# Minibinder design against a HIF prolyl hydroxylase

Hypoxia-inducible factor-proline dioxygenase is an oxygen-sensing enzyme that marks the transcription factor HIF for destruction. The binding site was a largely hydrophobic patch of β-sheet with an exposed strand edge and charged residues around its rim.

The target sequence, possibly a single domain of the protein: MVACYPGNGTGYVRHVDNPNGDGRCITCIYYLNKNWDSKLHGGILRIFPEGKSYVADVEPIFDRLLFFWSDRRNPHEVQPSYATRYAMTVWYFDAEERAEAKKKFRNLTDARKREAPLNED

The starting 93-residue minibinder: DDDDDDVEFDIDPDGGSVRIRFDGDSFKIIVHKDGKVEIKNLDDGTVETVYAEIISFEDEDGEEFDIIIIDLRDINSKFILAIIIALLALFKL

A model of the two together, with the target as the first chain:
Amino acid sequence: MVACYPGNGTGYVRHVDNPNGDGRCITCIYYLNKNWDSKLHGGILRIFPEGKSYVADVEPIFDRLLFFWSDRRNPHEVQPSYATRYAMTVWYFDAEERAEAKKKFRNLTDARKREAPLNED
Amino acid sequence: DDDDDDVEFDIDPDGGSVRIRFDGDSFKIIVHKDGKVEIKNLDDGTVETVYAEIISFEDEDGEEFDIIIIDLRDINSKFILAIIIALLALFKL
Repeated sequence: MVACYPGNGTGYVRHVDNPNGDGRCITCIYYLNKNWDSKLHGGILRIFPEGKSYVADVEPIFDRLLFFWSDRRNPHEVQPSYATRYAMTVWYFDAEERAEAKKKFRNLTDARKREAPLNED
Repeated sequence: DDDDDDVEFDIDPDGGSVRIRFDGDSFKIIVHKDGKVEIKNLDDGTVETVYAEIISFEDEDGEEFDIIIIDLRDINSKFILAIIIALLALFKL
């Protein structure tokens, strides 16, 4: 997904990309902003890694690739931006998290052998 | 041998390198704790090096990468894909 963020002094409030286990495990952002100067244009991505004593500030400069965990480990916000900020965001899904969902379905399918599903009684 | 058989990877037991094969090209990617990333094409011996900023490192297993920032200026596009695959593999372990 390519997103364009207006540079009118708005940002994004602190949030988590995947707080509820939707299968997204890695947030990958590719920044497209040529000649970006964070002192002038703002738009810094600030990440607050959970359980860590540091805060990571990432400038949205051209040709920068950023990877971080999509879940509750990485709450983050975008500071106010004073130029149009472009970014491409791709979420990578965890095959294991999907396999857990498929495992649930498989267990229900095996329970069609009947009468002994998953400890229901 | 699955749906991912165009891309195969194996993480070395030392926890800092990945071997990748796709469509006849073989790569070894080594991610160092200081952020140095070496990409070796095993077929022709060429080596590329990029520097990543890695924030909040792993323990001895090399599995706890919180945030990785890579500036991709002037790198061959095949090496970019190899780097992405290697980092994703390391994140999953």

All structures here were computed, and every binding outcome is a prediction drawn from a modeled interface, with nothing measured.

In the starting model, the binder's sixth strand paired with the target's sheet. Binder Ile68, Ile70 and Leu72 made backbone hydrogen bonds with target Phe67, Leu65 and Asp63, respectively, while the binder's helix lay across target Ile26, Leu65, Phe67, Trp69 and Tyr92. A script chose the mutations, applying each design's changes to the current lead.

## 1. F65M

Binder Phe65, on the pairing strand, only grazed target Trp69. With methionine there, the design was predicted to bind about as strongly as the starting one, which remained the lead. Met65 packed against target Arg73, but this contact with a flexible, charged residue apparently added little.

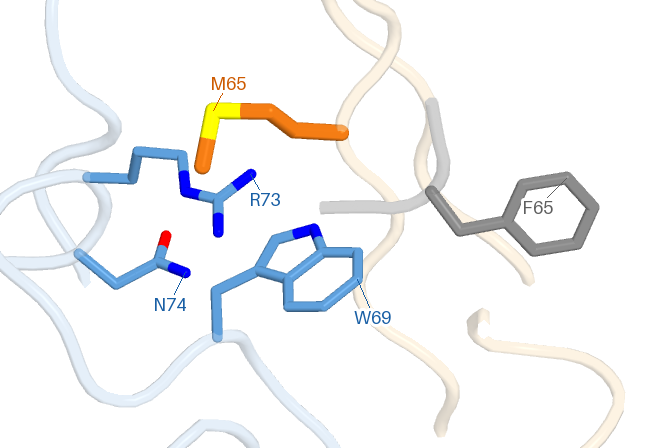
F65M near target Trp69, Arg73 and Asn74, with the old side chain in gray, the new one in orange and target residues in blue. Here and below, any dashes link polar atoms that lie close in one sampled model; some don't hold up in repeat predictions, and the text doesn't count them.

## 2. L72E + K92A

Binder Leu72, in the loop after the pairing strand, bonded to the backbone of target Asp63 and packed against target Leu65. Binder Lys92, on the helix, brushed target Trp69. Predicted binding went down, and both mutations were dropped.

The model could not place this binder reliably. A glutamate might suffer between a hydrophobic leucine and an acidic aspartate, but this design could not separate the two mutations' effects.

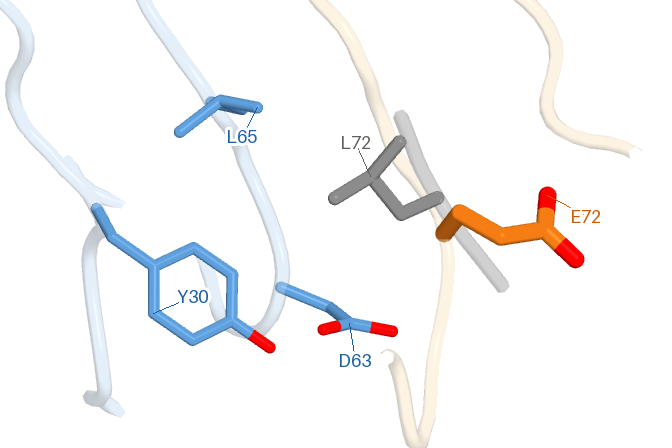
L72E with target Tyr30, Asp63 and Leu65.

## 3. R73K

Binder Arg73, in the same loop, made marginal contact with target Asp63. The lysine variant was expected to associate about as readily as the current lead and was not kept. Lys73 preserved both the positive charge and the faint contact, while binder Lys92 came to rest against target Tyr92.

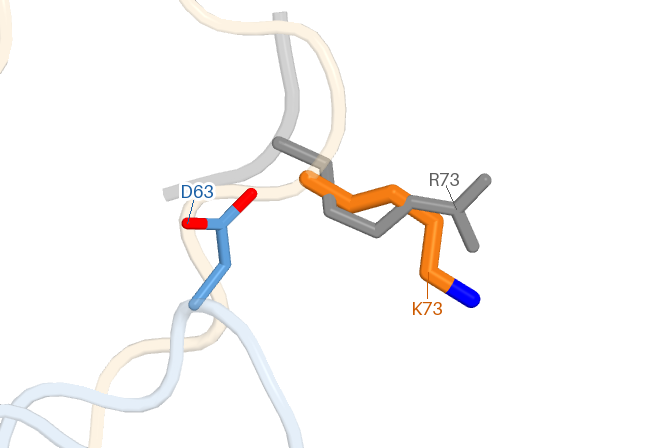
R73K beside target Asp63.

## 4. D66N + I80K

Binder Asp66, on the pairing strand, skimmed target Phe67, Phe68 and Trp69. Binder Ile80, on the helix, had no consistent target contact. The double mutant was predicted to bind more strongly and became the current lead.

Asn66 packed against target Trp69 and hydrogen-bonded to target Asn74, while Lys80 formed a salt bridge with target Asp63. A neutral amide probably sits more comfortably than a carboxylate beside aromatic rings, and lysine complements an acidic neighbor. Either mutation, or both, could have supplied the gain.

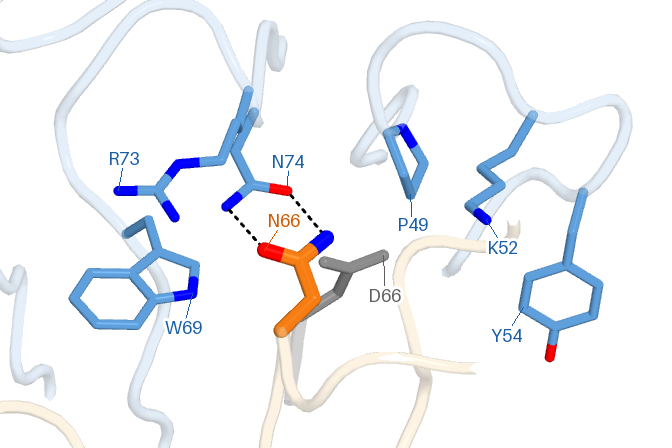
D66N among target Pro49, Trp69, Arg73 and Asn74.

## 5. I67V

Binder Ile67 packed against target Ile47 from the pairing strand. Shortening it to valine moved predicted binding in neither direction, so isoleucine stayed. Val67 touched target Ile47 and Phe68, while binder Asn66 lost its packing on target Trp69. Both side chains are hydrophobic and β-branched, which may explain why either served.

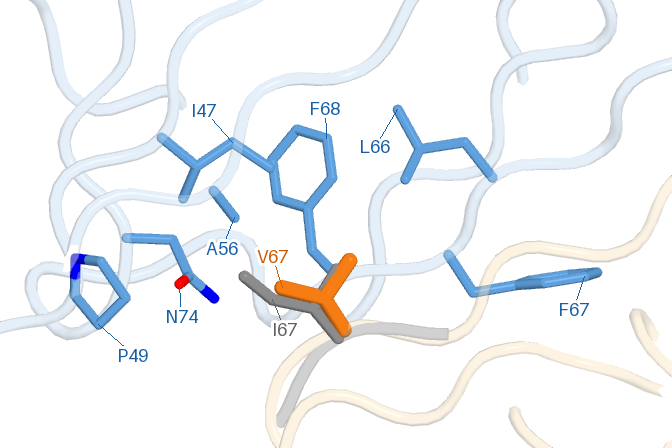
I67V with target Ile47, Ala56, Leu66 and Phe68.

## 6. I70F

Binder Ile70 paired its backbone with target Leu65. The phenylalanine variant associated about as readily in the prediction, leaving the lead unchanged. Phe70 retained the backbone bond and added packing against target Phe67. There seemed to be room for a ring here, but little reward for one.

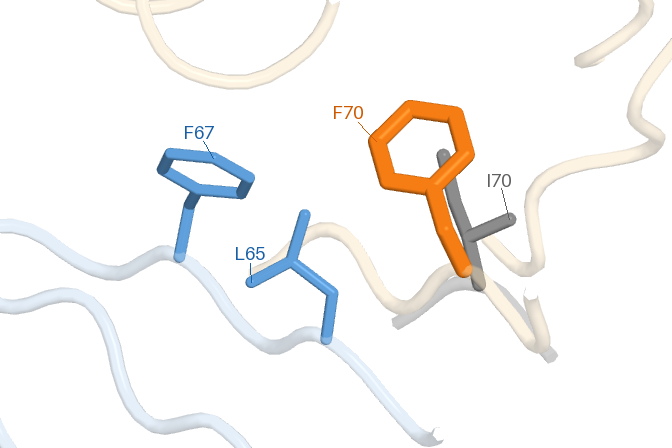
I70F beside target Leu65 and Phe67.

## 7. L87M

Binder Leu87 rested on target Phe67 from the helix. Methionine was predicted to bind about as strongly and was not carried forward. It covered the same ring, suggesting that either medium-sized hydrophobic side chain could do the job.

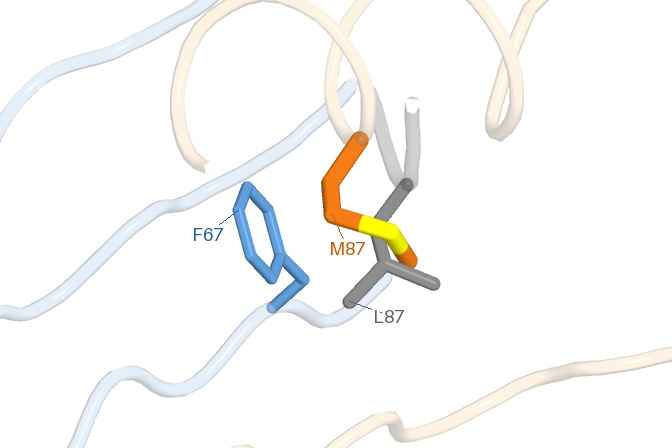
L87M next to target Phe67.

## 8. K92M

In the current lead, binder Lys92 packed against target Cys25 and Ile26 and formed a salt bridge with target Asp94. Methionine left computed binding about level, and lysine stayed.

Met92 packed against target Tyr92 instead. Binder Lys80 and Ile84 gained packing on target Asp63 and Tyr30, respectively, while binder Phe91 lost it on target Trp69. The salt bridge, near the binder's tail and probably exposed to water, appeared dispensable.

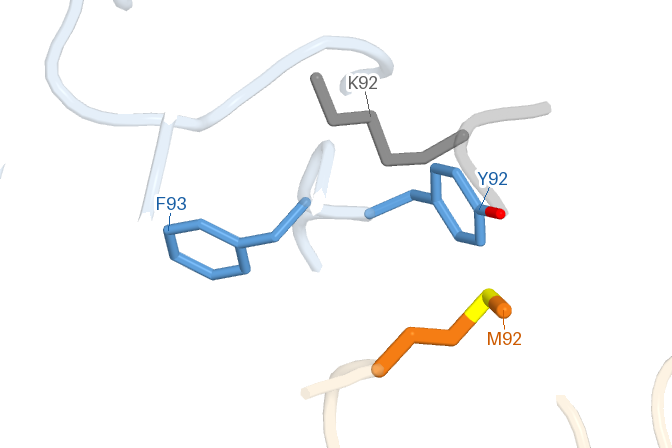
K92M near target Tyr92 and Phe93, with the old binder overlaid on the new pose.

## 9. L72W

This design changed only binder Leu72, with its backbone bond to target Asp63 and packing on target Leu65. The tryptophan variant was predicted to associate less readily and was discarded.

As with L72E + K92A, no dependable pose emerged. Tryptophan may be too bulky here, and glutamate too polar. Together, the two designs suggested that this end of the strand pairing needs a compact hydrophobic side chain.

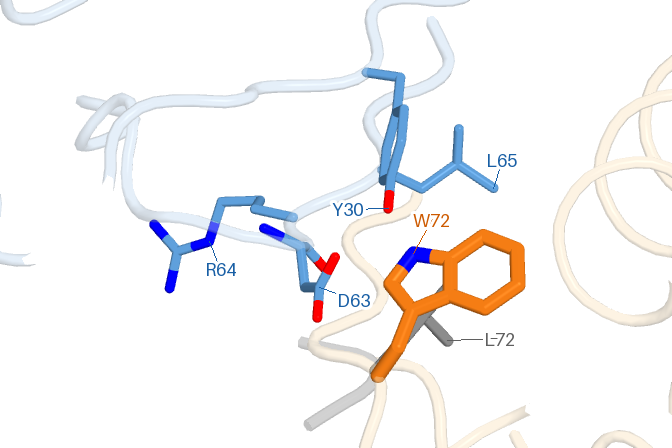
L72W among target Tyr30, Asp63, Arg64 and Leu65.

## 10. F65I

By now, binder Phe65 made a backbone hydrogen bond to target Trp69. With isoleucine, the design was predicted to bind more strongly, and it became the current lead.

Ile65 made the same bond, so the contacts did not explain the gain. One possibility is that β-branching steadied the strand, something neither phenylalanine nor the earlier methionine offered.

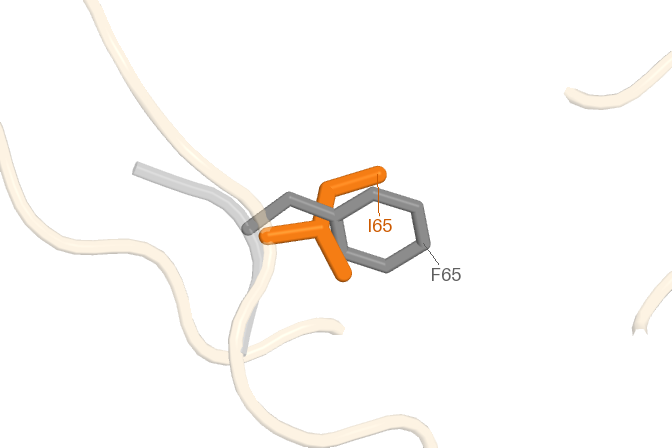
F65I, with no target residue close enough to be drawn.

## 11. N66Y

Binder Asn66 packed against target Trp69 and hydrogen-bonded to target Asn74. Tyrosine sent predicted binding downward, so asparagine stayed.

Tyr66 lost that hydrogen bond and only skimmed target Phe67, Phe68 and Trp69, as the original aspartate had. Nearby, binder Ile65 traded its backbone bond to target Trp69 for packing, and binder Glu63 replaced Glu64 as the partner of target Arg73. Binder Glu58 gained a backbone bond to target Lys52, but binder Ile55 left target Tyr54. The large ring probably disturbed a spot better suited to a small, neutral amide.

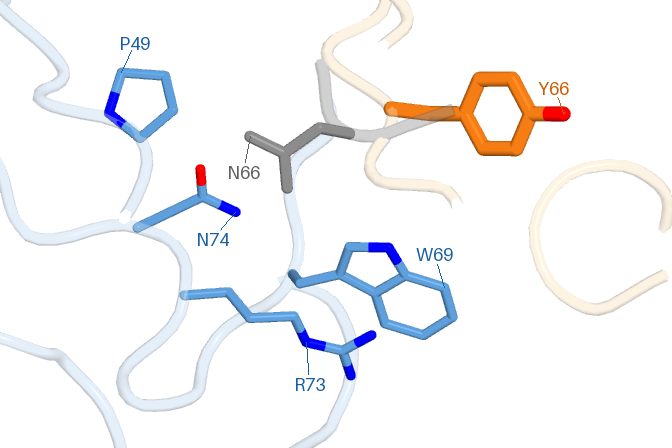
N66Y with target Pro49, Trp69, Arg73 and Asn74.

## 12. D71W

Binder Asp71, at the end of the pairing strand, lay against target Arg64 and formed a salt bridge with it. The tryptophan variant was expected to associate less readily and was set aside.

Trp71 packed against target Ile61 and Asp63 and hydrogen-bonded to the backbone of target Phe62. Those contacts apparently could not make up for the lost salt bridge. Binder Asp74 also ended up near target Asp63, bringing like charges together.

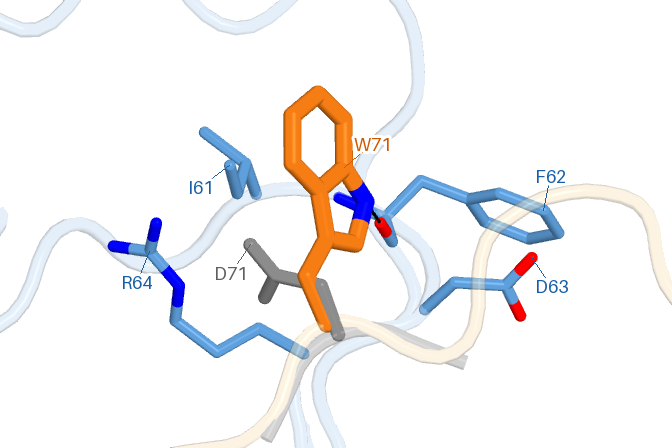
D71W among target Ile61, Phe62, Asp63 and Arg64.

## 13. E58R + K92E

Binder Glu58, on the fifth strand, barely reached target Lys52, while binder Lys92 now packed against target Ile26 and Tyr92. With both charges reversed, the design was predicted to bind about as strongly as the current lead, and neither mutation was kept.

Arg58 stayed peripheral, Glu92 found no lasting partner, and binder Ile69 lost contact with target Val58. Unless their effects canceled, neither charge mattered much.

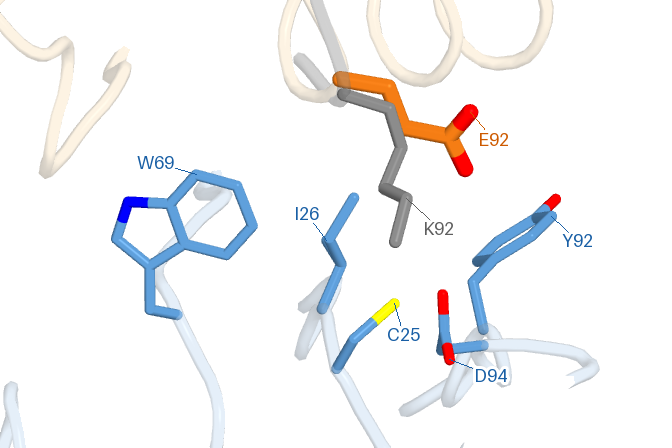
K92E near target Cys25, Ile26, Tyr92 and Asp94.

## 14. I69L

Binder Ile69, midway along the pairing strand, packed against target Val58 and Arg64. Leucine produced no clear shift in predicted binding, so the lead stood. Leu69 still touched target Arg64 and exchanged target Val58 for Leu66, apparently an even trade of hydrophobic contacts.

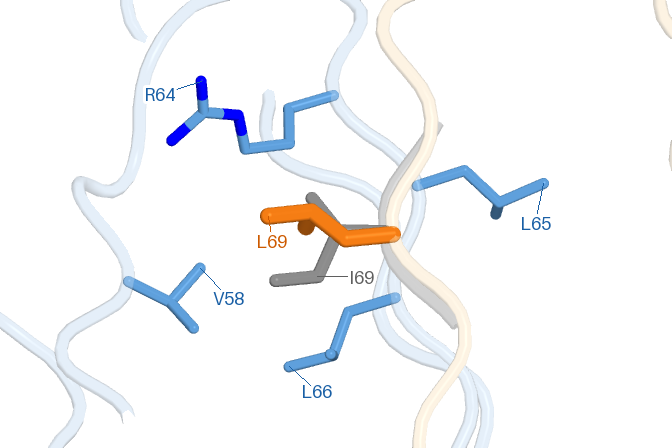
I69L with target Val58, Arg64, Leu65 and Leu66.

## 15. I68M

Binder Ile68 both paired its backbone with target Phe67 and packed against it. In the model, the methionine variant associated about as readily, and isoleucine was retained. Met68 preserved both interactions, although binder Ile70 lost its packing on target Leu65. As at position 70, the backbone bond may have mattered more than the exact hydrophobic side chain.

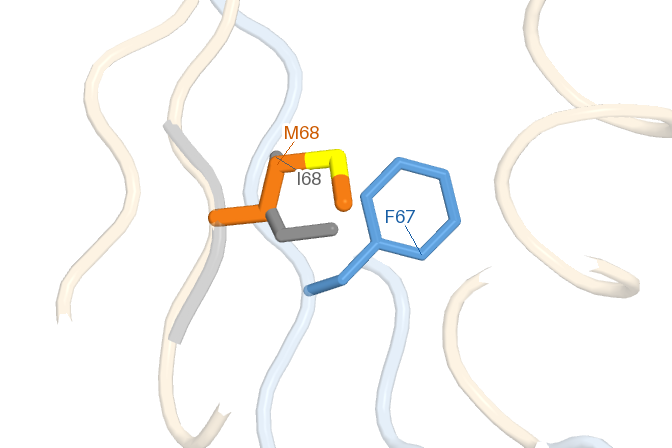
I68M beside target Phe67.

## 16. F91M

Binder Phe91, near the end of the helix, packed against target Ile26, Phe67, Phe68 and Trp69. The methionine variant was predicted to bind more strongly and took over as the current lead.

Met91 touched the same residues, so the contacts alone gave no explanation. Its flexible chain may have settled into this aromatic cluster more easily than a rigid ring, and methionine's sulfur often interacts well with aromatic faces.

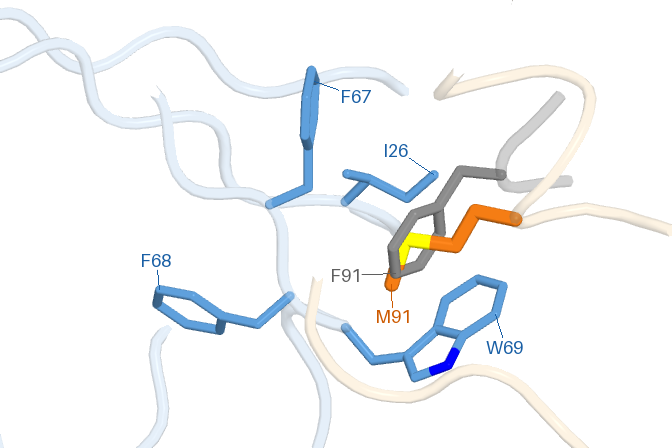
F91M among target Ile26, Phe67, Phe68 and Trp69.

## 17. D71K

Binder Asp71 still held its packing and salt bridge with target Arg64. With lysine in its place, predicted binding fell sharply, and aspartate stayed.

Lys71 packed against target Ile61 and Asp63 instead. Binder Leu72 picked up target Tyr30, while binder Arg73 lost its packing on target Asp63. Like tryptophan, lysine removed the salt bridge, but it also introduced a positive charge near target Arg64, a plausible reason for the larger penalty.

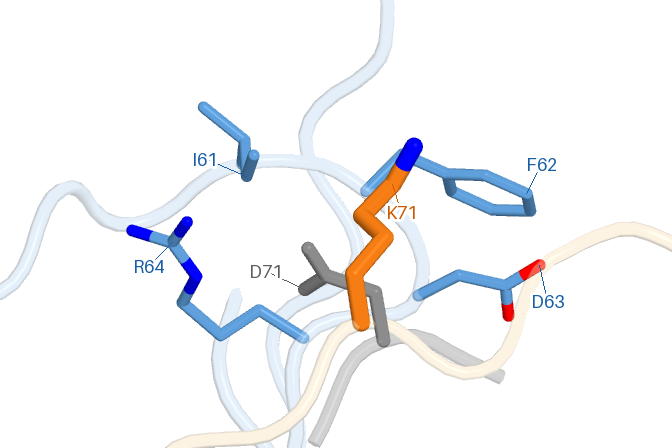
D71K with target Ile61, Phe62, Asp63 and Arg64.

## 18. I84A

Binder Ile84 packed against target Leu65 and Phe67 from the helix. The alanine variant was predicted to associate more readily and became the current lead.

Ala84 only grazed those residues, so added contact was not the reason. Alanine favors helices more than isoleucine does, and its small size may also have relieved crowding between the helix and the target's sheet.

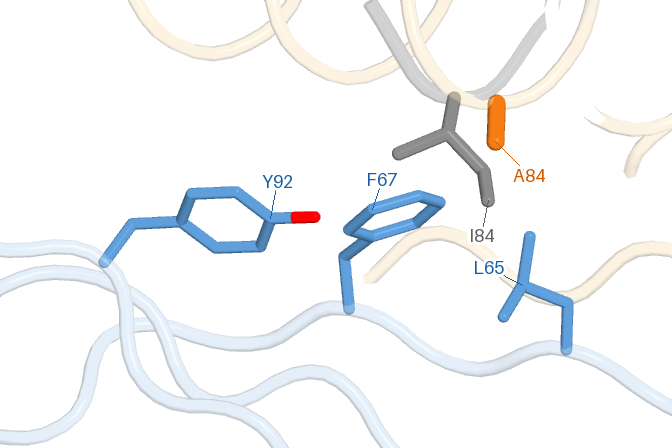
I84A near target Leu65, Phe67 and Tyr92.

## What this target wants from a binder

The best design carried F65I + D66N + I80K + I84A + F91M. It had a confidently modeled interface and was predicted to bind far better than the starting design.

The final sequence: DDDDDDVEFDIDPDGGSVRIRFDGDSFKIIVHKDGKVEIKNLDDGTVETVYAEIISFEDEDGEEINIIIIDLRDINSKFKLAIAIALLALMKL

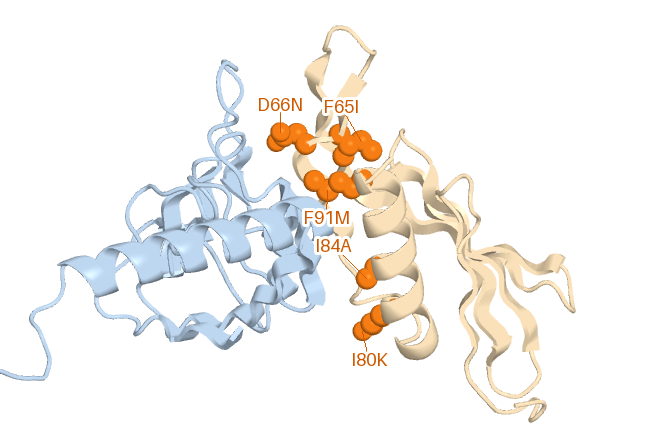
The final complex, with the target in pale blue, the binder in pale orange and side chains that differ from the start as orange spheres.

The predictions favored a binder that extends the target's sheet, with backbone bonds from binder positions 68, 70 and 72 to target Phe67, Leu65 and Asp63. Binder positions 67 through 70 each tolerated a hydrophobic substitution. The ends of the strand were more selective, preferring isoleucine at 65, asparagine at 66 and leucine at 72. Binder Ile55 and Phe57, never varied, added packing around target Tyr54.

On the helix, the models favored hydrophobic cover for target Ile26, Phe67, Trp69 and Tyr92, supplied by binder Leu87, Leu88 and Met91. Larger was not always better: methionine outperformed phenylalanine at 91, and alanine outperformed isoleucine at 84.

The clearest charge preference was for binder Asp71 opposite target Arg64. Binder Lys80 opposite target Asp63 was also part of the favored design, though never tested alone, whereas the charge at binder position 92 seemed to matter little. The predictions argued against bulky aromatics at binder positions 66, 71 and 72, probably against an acid at 72, and most strongly against a positive charge at 71.